The target is the ferredoxin CarAc from Planctomycetaceae, or possibly one domain of it. Its binding site spans strand residues and neighbouring loops, and mixes nonpolar side chains with acidic groups and exposed backbone.

Target sequence: MPRARLCAVDDVRPGTAGEFPVGDRLVALFRLAEPWEGREWFALDGLCPHAGGPLGAGALTGCVVTCPWHGWQFDVTDGTHTLTPQIRHQSFSVWVEEGDVWADLPDPD

Starting design, an 82-residue minibinder: MRIIVTKREPDPYDPTVPPSLTFEVFVDGRVYVLRIYLTQSLSSAEREIDRFGEEVGDSTAVQMLKIRVRRQFKLYEEALNQ

Backbone model:
Amino acid sequence: MPRARLCAVDDVRPGTAGEFPVGDRLVALFRLAEPWEGREWFALDGLCPHAGGPLGAGALTGCVVTCPWHGWQFDVTDGTHTLTPQIRHQSFSVWVEEGDVWADLPDPD
Amino acid sequence: MRIIVTKREPDPYDPTVPPSLTFEVFVDGRVYVLRIYLTQSLSSAEREIDRFGEEVGDSTAVQMLKIRVRRQFKLYEEALNQ
């Protein structure tokens, strides 16, 4: 399971998101303004499952990101669509080591 | 570096208007703009992105644009096969 460095902690302000490429993927990285269950950092696949819109450029409100193209909303803690929870977007484990944010990225299908 | 990406859908009142992606890439206080038409070949689009990247001077931007373009070409191809 490959791990990848996404960014430095200070590259993403609390309450905002960023986009970071890893290989052939875009990763949307979210930093919560208020930690959820002691966790501040969450990551989803950066391409919205609806039409490939930029999730990491979306507005983050609490734990919910809104895709800027068509307004689909996802809980960043588990990748579920807020209105249609059968839609679960790919999420990734993230953590901080020595001031850098890291992710585990499973092999693509 | 920051990228704004927008998509132009086919115009239902003018079928000759091709769908496209427009990228606005902000680097070092400058903005660089690239439009990619989904009706061109993927290889042609990737060559345009490579040339654009030489102008921008940011290899991360090239990587991000290619990921998005590949996904959008795949979606467009799927829509044509329906």

The binder's second helix lies across target P21, L26 and L47, with salt bridges from binder R68 to target E19 and from binder R70 to target D24. Its first strand meets target W69 through V5 and K7. All structures, and every rise, fall or lack of change in binding, are estimated by computation rather than measured. Each design applies one or more binder replacements to the incumbent, the best design so far, and is compared with it.

Y13->K leaves computed binding about level. Neither tyrosine nor lysine makes a lasting contact with the target from this binder loop, which probably explains the indifference. The starting design remains the incumbent.

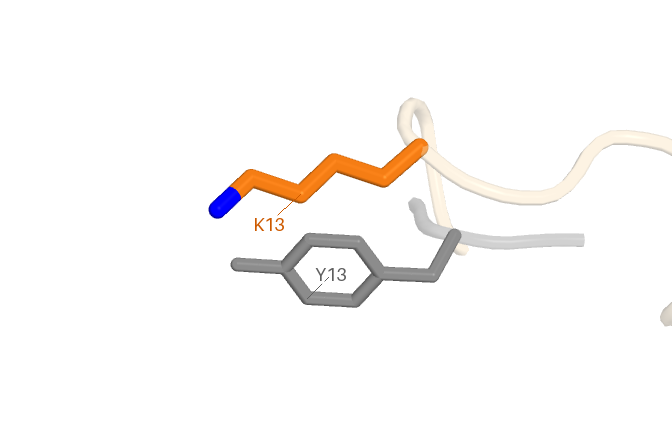
Y13->K, with no target residue near enough to draw; in close-ups the old side chain is gray, the new one orange and target residues blue. Dashes in these pictures mark polar contacts in a single prediction; the text counts only contacts that most of the models share.

With M64->L, computed binding goes down. In the second helix, methionine rests against target E19, P21 and L26, whereas leucine keeps E19 and L26 but misses P21. Both are nonpolar, so the difference probably lies in shape and in leaving the proline ring less covered.

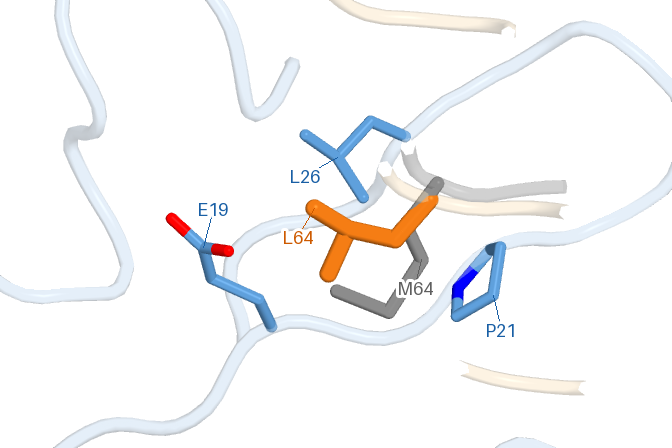
M64->L beside target E19, P21 and L26.

The predicted effect of R68->N is negative. From the same helix, arginine pairs with target E19, lies against L26, L47 and P54, and hydrogen-bonds to the G52 backbone. Asparagine only grazes L26 and L47 and appears too short to fill this space. A new salt bridge from binder R71 to target D45 does not make up the loss.

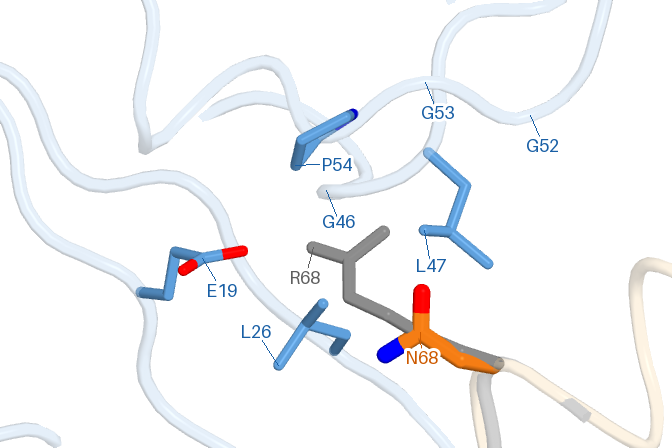
R68->N among target E19, L26, L47, G52 and P54.

M64->I + L75->E has a roughly neutral predicted effect and is not kept. Isoleucine gives up target E19 but holds P21 and L26, suggesting that the nonpolar partners matter more at position 64. Further along the helix, glutamate merely brushes target H50 and A51, where leucine sat against A51. Binder R71 gains contact with target G52, while binder Q63 loses its hydrogen bond to the target G23 backbone.

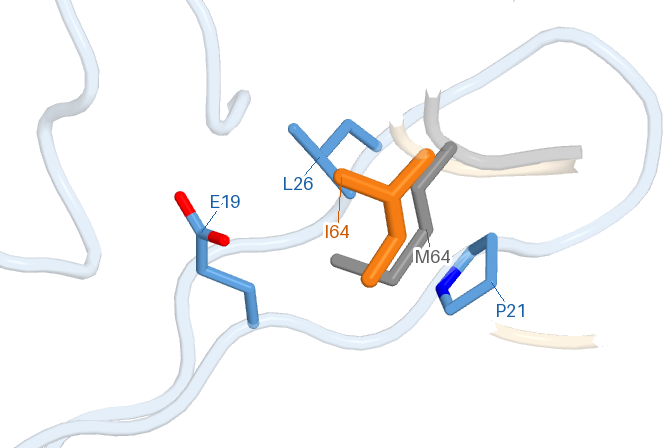
M64->I with target E19, P21 and L26.

L21->Q lowers computed binding. In the binder's second strand, both side chains make only glancing contact with target W69. The changes lie elsewhere: binder V5, T60 and Q72 lose their packing against target P54, P21 and W69, respectively, although the R71 bridge to target D45 appears. Leucine may help to position the binder's other side chains.

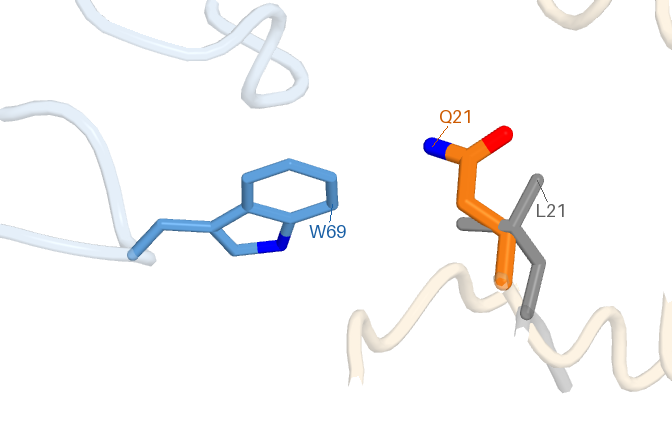
L21->Q near target W69.

For M64->W + I67->E, computed binding falls sharply, and no reliable complex is predicted. The original helix residues together cover target E19, P21, D24, R25 and L26. Tryptophan may be too bulky, and glutamate would bring negative charge near target D24, but the two effects cannot be separated.

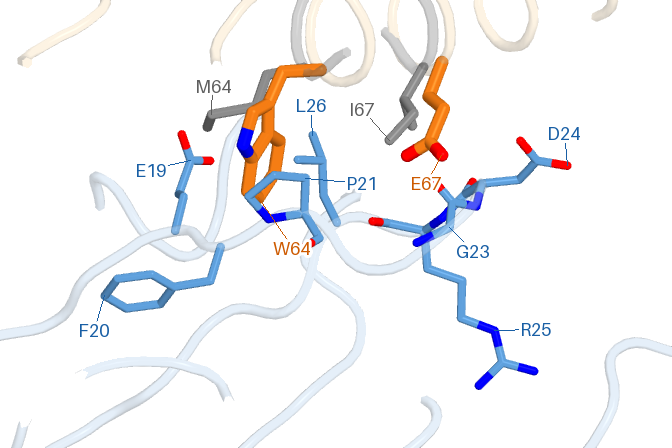
M64->W + I67->E laid onto the incumbent's pose, with target E19, P21, D24, R25 and L26.

V5->L has a strongly negative predicted effect. Leucine preserves both the backbone hydrogen bond and the packing with target W69, but loses valine's contact with P54. That seems a small change for so large a fall. Valine's compact, beta-branched shape may suit the binder's first strand better.

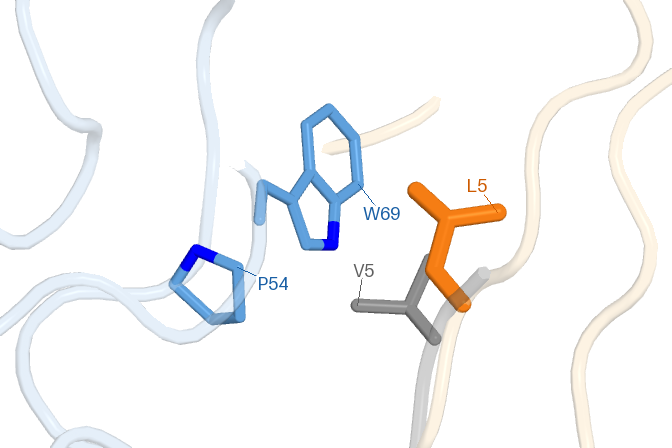
V5->L next to target P54 and W69.

R68->E sends computed binding far down and leaves the binder without a dependable placement. A negative side chain replaces the arginine that paired with target E19. Charge repulsion and poorer coverage of target L26, L47 and P54 are both plausible causes.

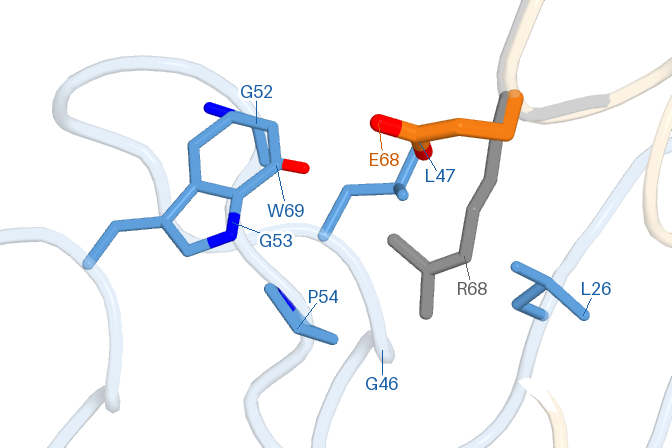
R68->E superimposed on the incumbent's pose, with target L26, L47, G52, P54 and W69.

Computed binding goes down with T60->R + I67->T. Threonine at helix position 60 rests on target P21, while arginine finds no stable partner. At 67, the smaller threonine keeps target R25 and L26 but loses D24.

Elsewhere, binder K7, R71 and Q72 gain polar contacts with the target at A51, D45 and G52, respectively. However, binder Q63, R68 and Q72 lose their contacts with target G23, L47 and W69. The new polar links apparently do not repay these losses.

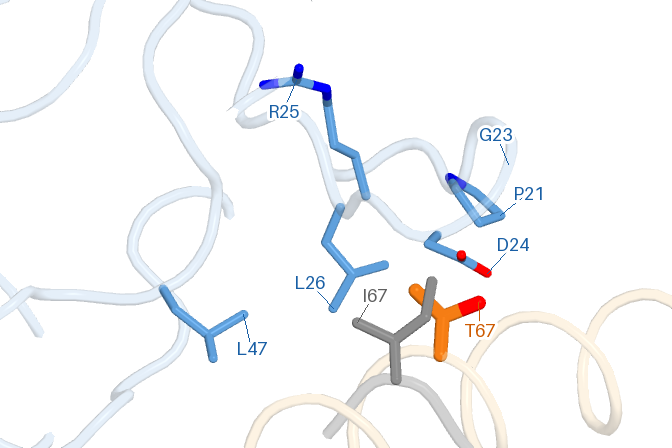
I67->T with target P21, G23, D24, R25, L26 and L47.

K7->Y + L21->E produces a large drop in computed binding. Tyrosine lies against target W69 as lysine did, and glutamate skims it as leucine did. Binder R68 loses target L47 and binder Q72 loses its packing on W69, while the R71 bridge to target D45 forms. A charge at position 21 may unsettle the binder, though the tyrosine could also be responsible.

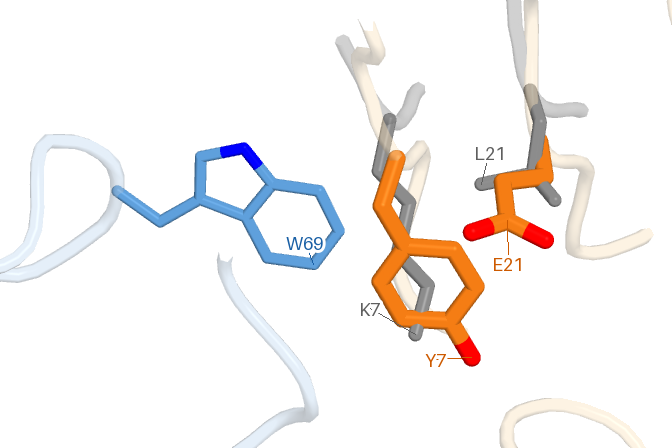
K7->Y + L21->E around target W69.

With F73->M, computed binding goes up, and this design becomes the incumbent. Neither side chain at this helix position has a persistent target contact. Binder K7 and Q72 gain hydrogen bonds to the target backbone at A51 and G52, binder R71 bridges to target D45, and binder L75 loses its packing on target A51.

The flexible methionine may let the helix settle differently. The same polar gains accompanied the unfavorable T60->R + I67->T, so they are an incomplete explanation.

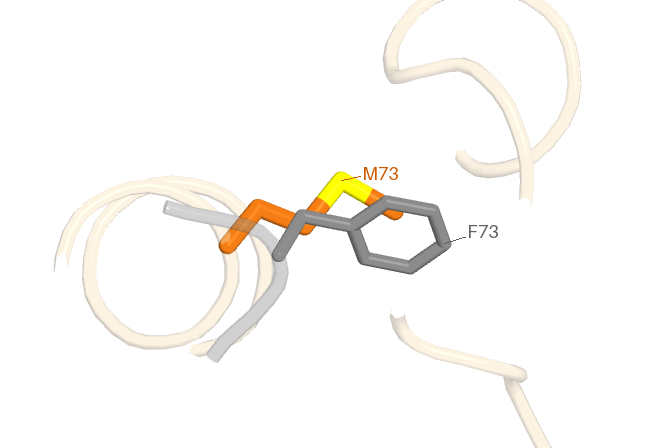
F73->M, with no target residue close enough to be drawn.

The predicted effect of L21->Y is strongly negative. Tyrosine makes fuller contact with target W69 than leucine did, and binder L75 returns to target A51. However, binder K7 and Q72 both lose their hydrogen bonds to the A51 backbone. The ring may disturb the local fit, and together with the glutamine and glutamate results this suggests that leucine has a supporting structural role.

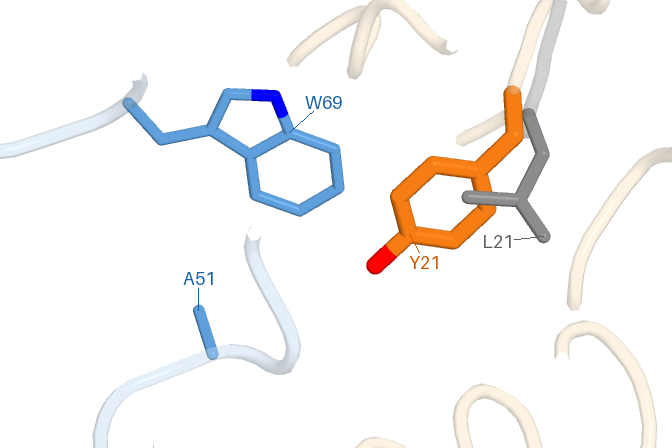
L21->Y beside target A51 and W69.

I67->Q takes computed binding steeply down. Glutamine keeps target D24 and L26, trades R25 for P21, and adds a hydrogen bond to the G23 backbone. Meanwhile binder R68 loses contact with target L47. An extra hydrogen bond is seemingly a poor substitute for a nonpolar side chain over target L26.

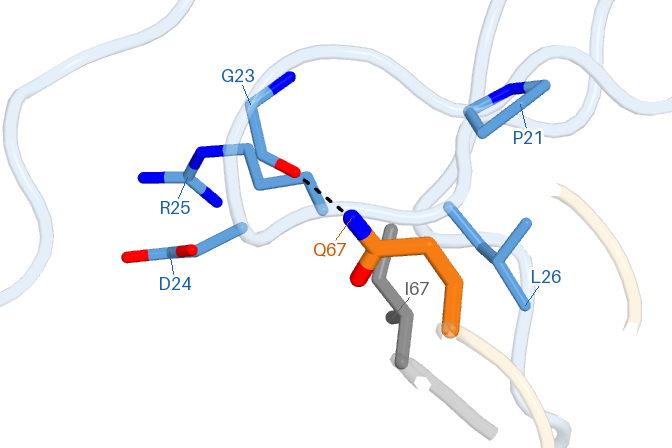
I67->Q with target P21, G23, D24, R25 and L26.

Computed binding goes down markedly with M64->N. Asparagine hydrogen-bonds to target E19 and still touches L26, but, like leucine, it misses P21. Binder I67 picks up that proline, and binder R68 loses target L47. Shielding a polar amide from water at this largely nonpolar spot probably adds to the cost.

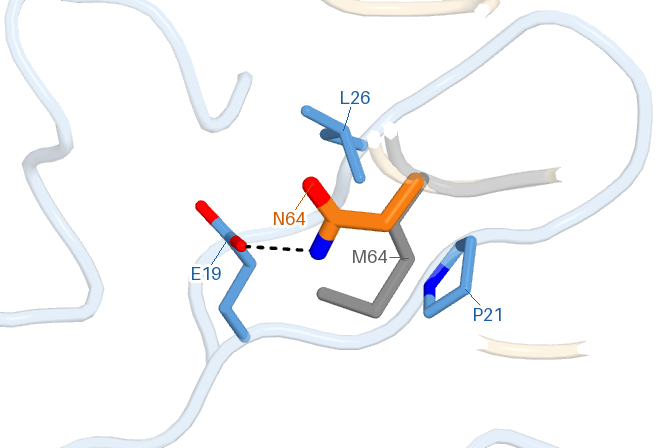
M64->N against target E19, P21 and L26.

I3->L + R68->Y has a positive predicted effect, and both replacements join F73->M in the incumbent. Tyrosine retains arginine's packing against target L26, L47 and P54. It exchanges the E19 salt bridge for a hydrogen bond and gives up the bond to the G52 backbone. In the first strand, leucine lightly touches target E19, where isoleucine had no lasting contact.

Binder L75 regains target A51, and the polar contacts that arrived with F73->M disappear. A ring tipped with a hydroxyl plausibly suits a nonpolar patch bordered by an acid, although neither replacement can be credited alone.

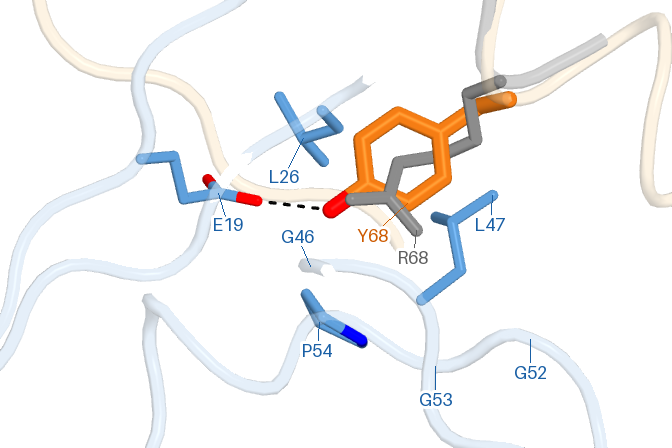
R68->Y among target E19, L26, L47, G52 and P54.

Q63->L + I67->S has a large negative predicted effect. At helix position 63, leucine stays on target P21 but cannot make glutamine's hydrogen bond to the G23 backbone. Serine only skims the target stretch from G23 to L26, much of which isoleucine covered. Binder K7, R71 and Q72 recover their extra polar contacts, but binder Q72 and L75 lose their packing on target W69 and A51. Reduced nonpolar coverage is again a likely contributor.

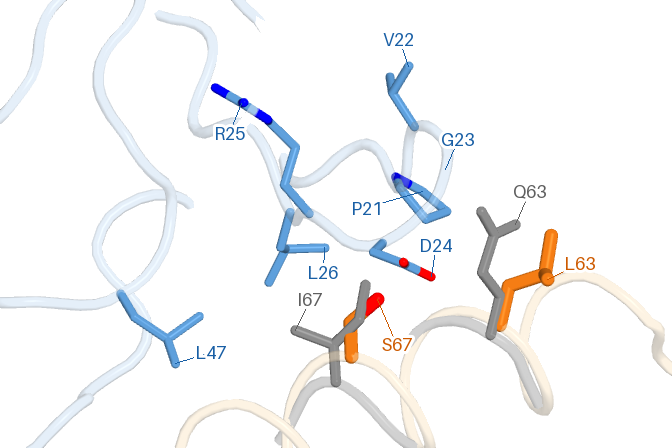
Q63->L + I67->S along target P21, G23, D24, R25 and L26.

Under V5->F + E9->R, computed binding drops a long way. Phenylalanine still lies against target W69, but the backbone hydrogen bond to that residue is gone. In the adjoining binder loop, arginine loses glutamate's faint contact with target H70, while binder I67 gains target L47. Like the leucine result, this is consistent with position 5 having little tolerance for larger side chains, though the arginine may contribute.

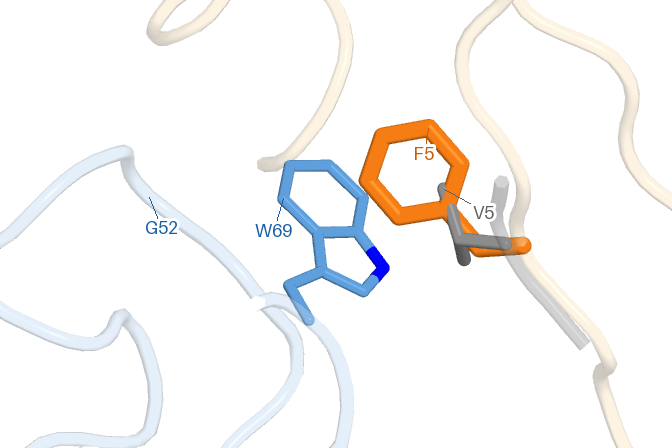
V5->F near target G52 and W69.

Computed binding is far lower for K7->L + Y68->A, which yields no trustworthy complex. Lysine lay against target W69, and tyrosine reached target E19, L26, L47 and P54. Alanine is too small to span that patch, a likely problem given the asparagine result, but the change at position 7 may share the blame.

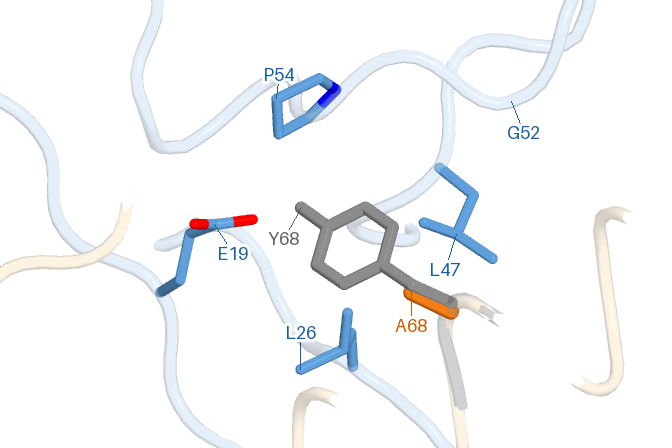
Y68->A with target E19, L26, L47, G52 and P54.

L3->Y + K7->F brings computed binding down substantially. Tyrosine packs against and hydrogen-bonds to target E19, which leucine scarcely reached, and phenylalanine keeps lysine's contact with target W69. Binder E9 gains a hydrogen bond to target H70, and binder L21 settles against target W69. These added contacts do not explain the fall.

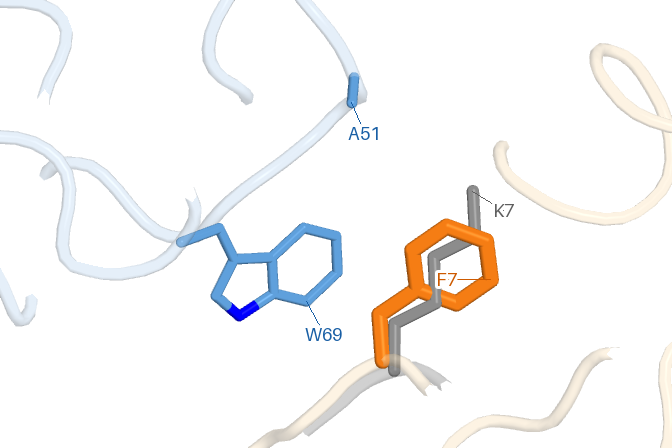
K7->F beside target A51 and W69.

The best design overall carries I3->L + R68->Y + F73->M. Its computed binding is far above that of the starting design, and its interface is predicted with confidence.

Final sequence: MRLIVTKREPDPYDPTVPPSLTFEVFVDGRVYVLRIYLTQSLSSAEREIDRFGEEVGDSTAVQMLKIYVRRQMKLYEEALNQ

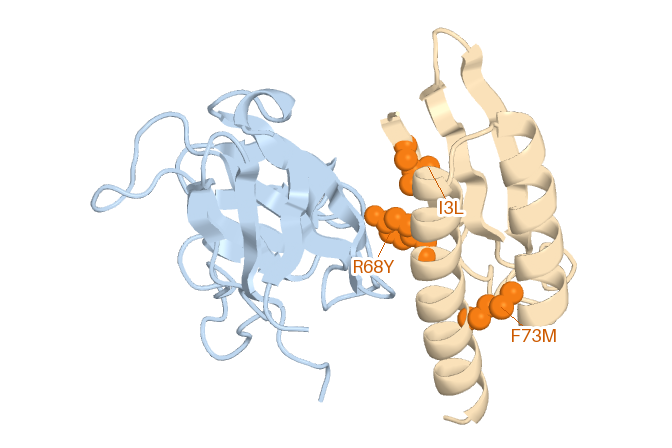
The final complex, with the target pale blue, the binder pale orange and the side chains that differ from the start as orange spheres.

For this target, the predictions favor a helix that covers the nonpolar surface of P21, L26, L47 and P54 and places polar groups at its rim. Binder position 68 calls for a large side chain that spans the patch and reaches target E19, either arginine or, as in the best design, tyrosine. Position 64 favors a nonpolar residue touching both P21 and L26, namely methionine or perhaps isoleucine, and position 67 favors isoleucine. Around these, binder T60 and Q63 meet target P21, Q63 and Q72 bond to the target backbone, R70 pairs with target D24, and R71 and L75 rest on target L47 and A51.

At target W69, the predictions favor binder V5 with its backbone hydrogen bond, and K7, although lysine was only replaced alongside other changes. Binder L21 and M73 appear to help indirectly. The models disfavor short or acidic residues at 68, polar residues at 64 or 67, larger residues at 5, and polar or aromatic residues at 21. Added hydrogen bonds and salt bridges are not in themselves a sign of stronger predicted binding, especially when they come at the expense of nonpolar packing.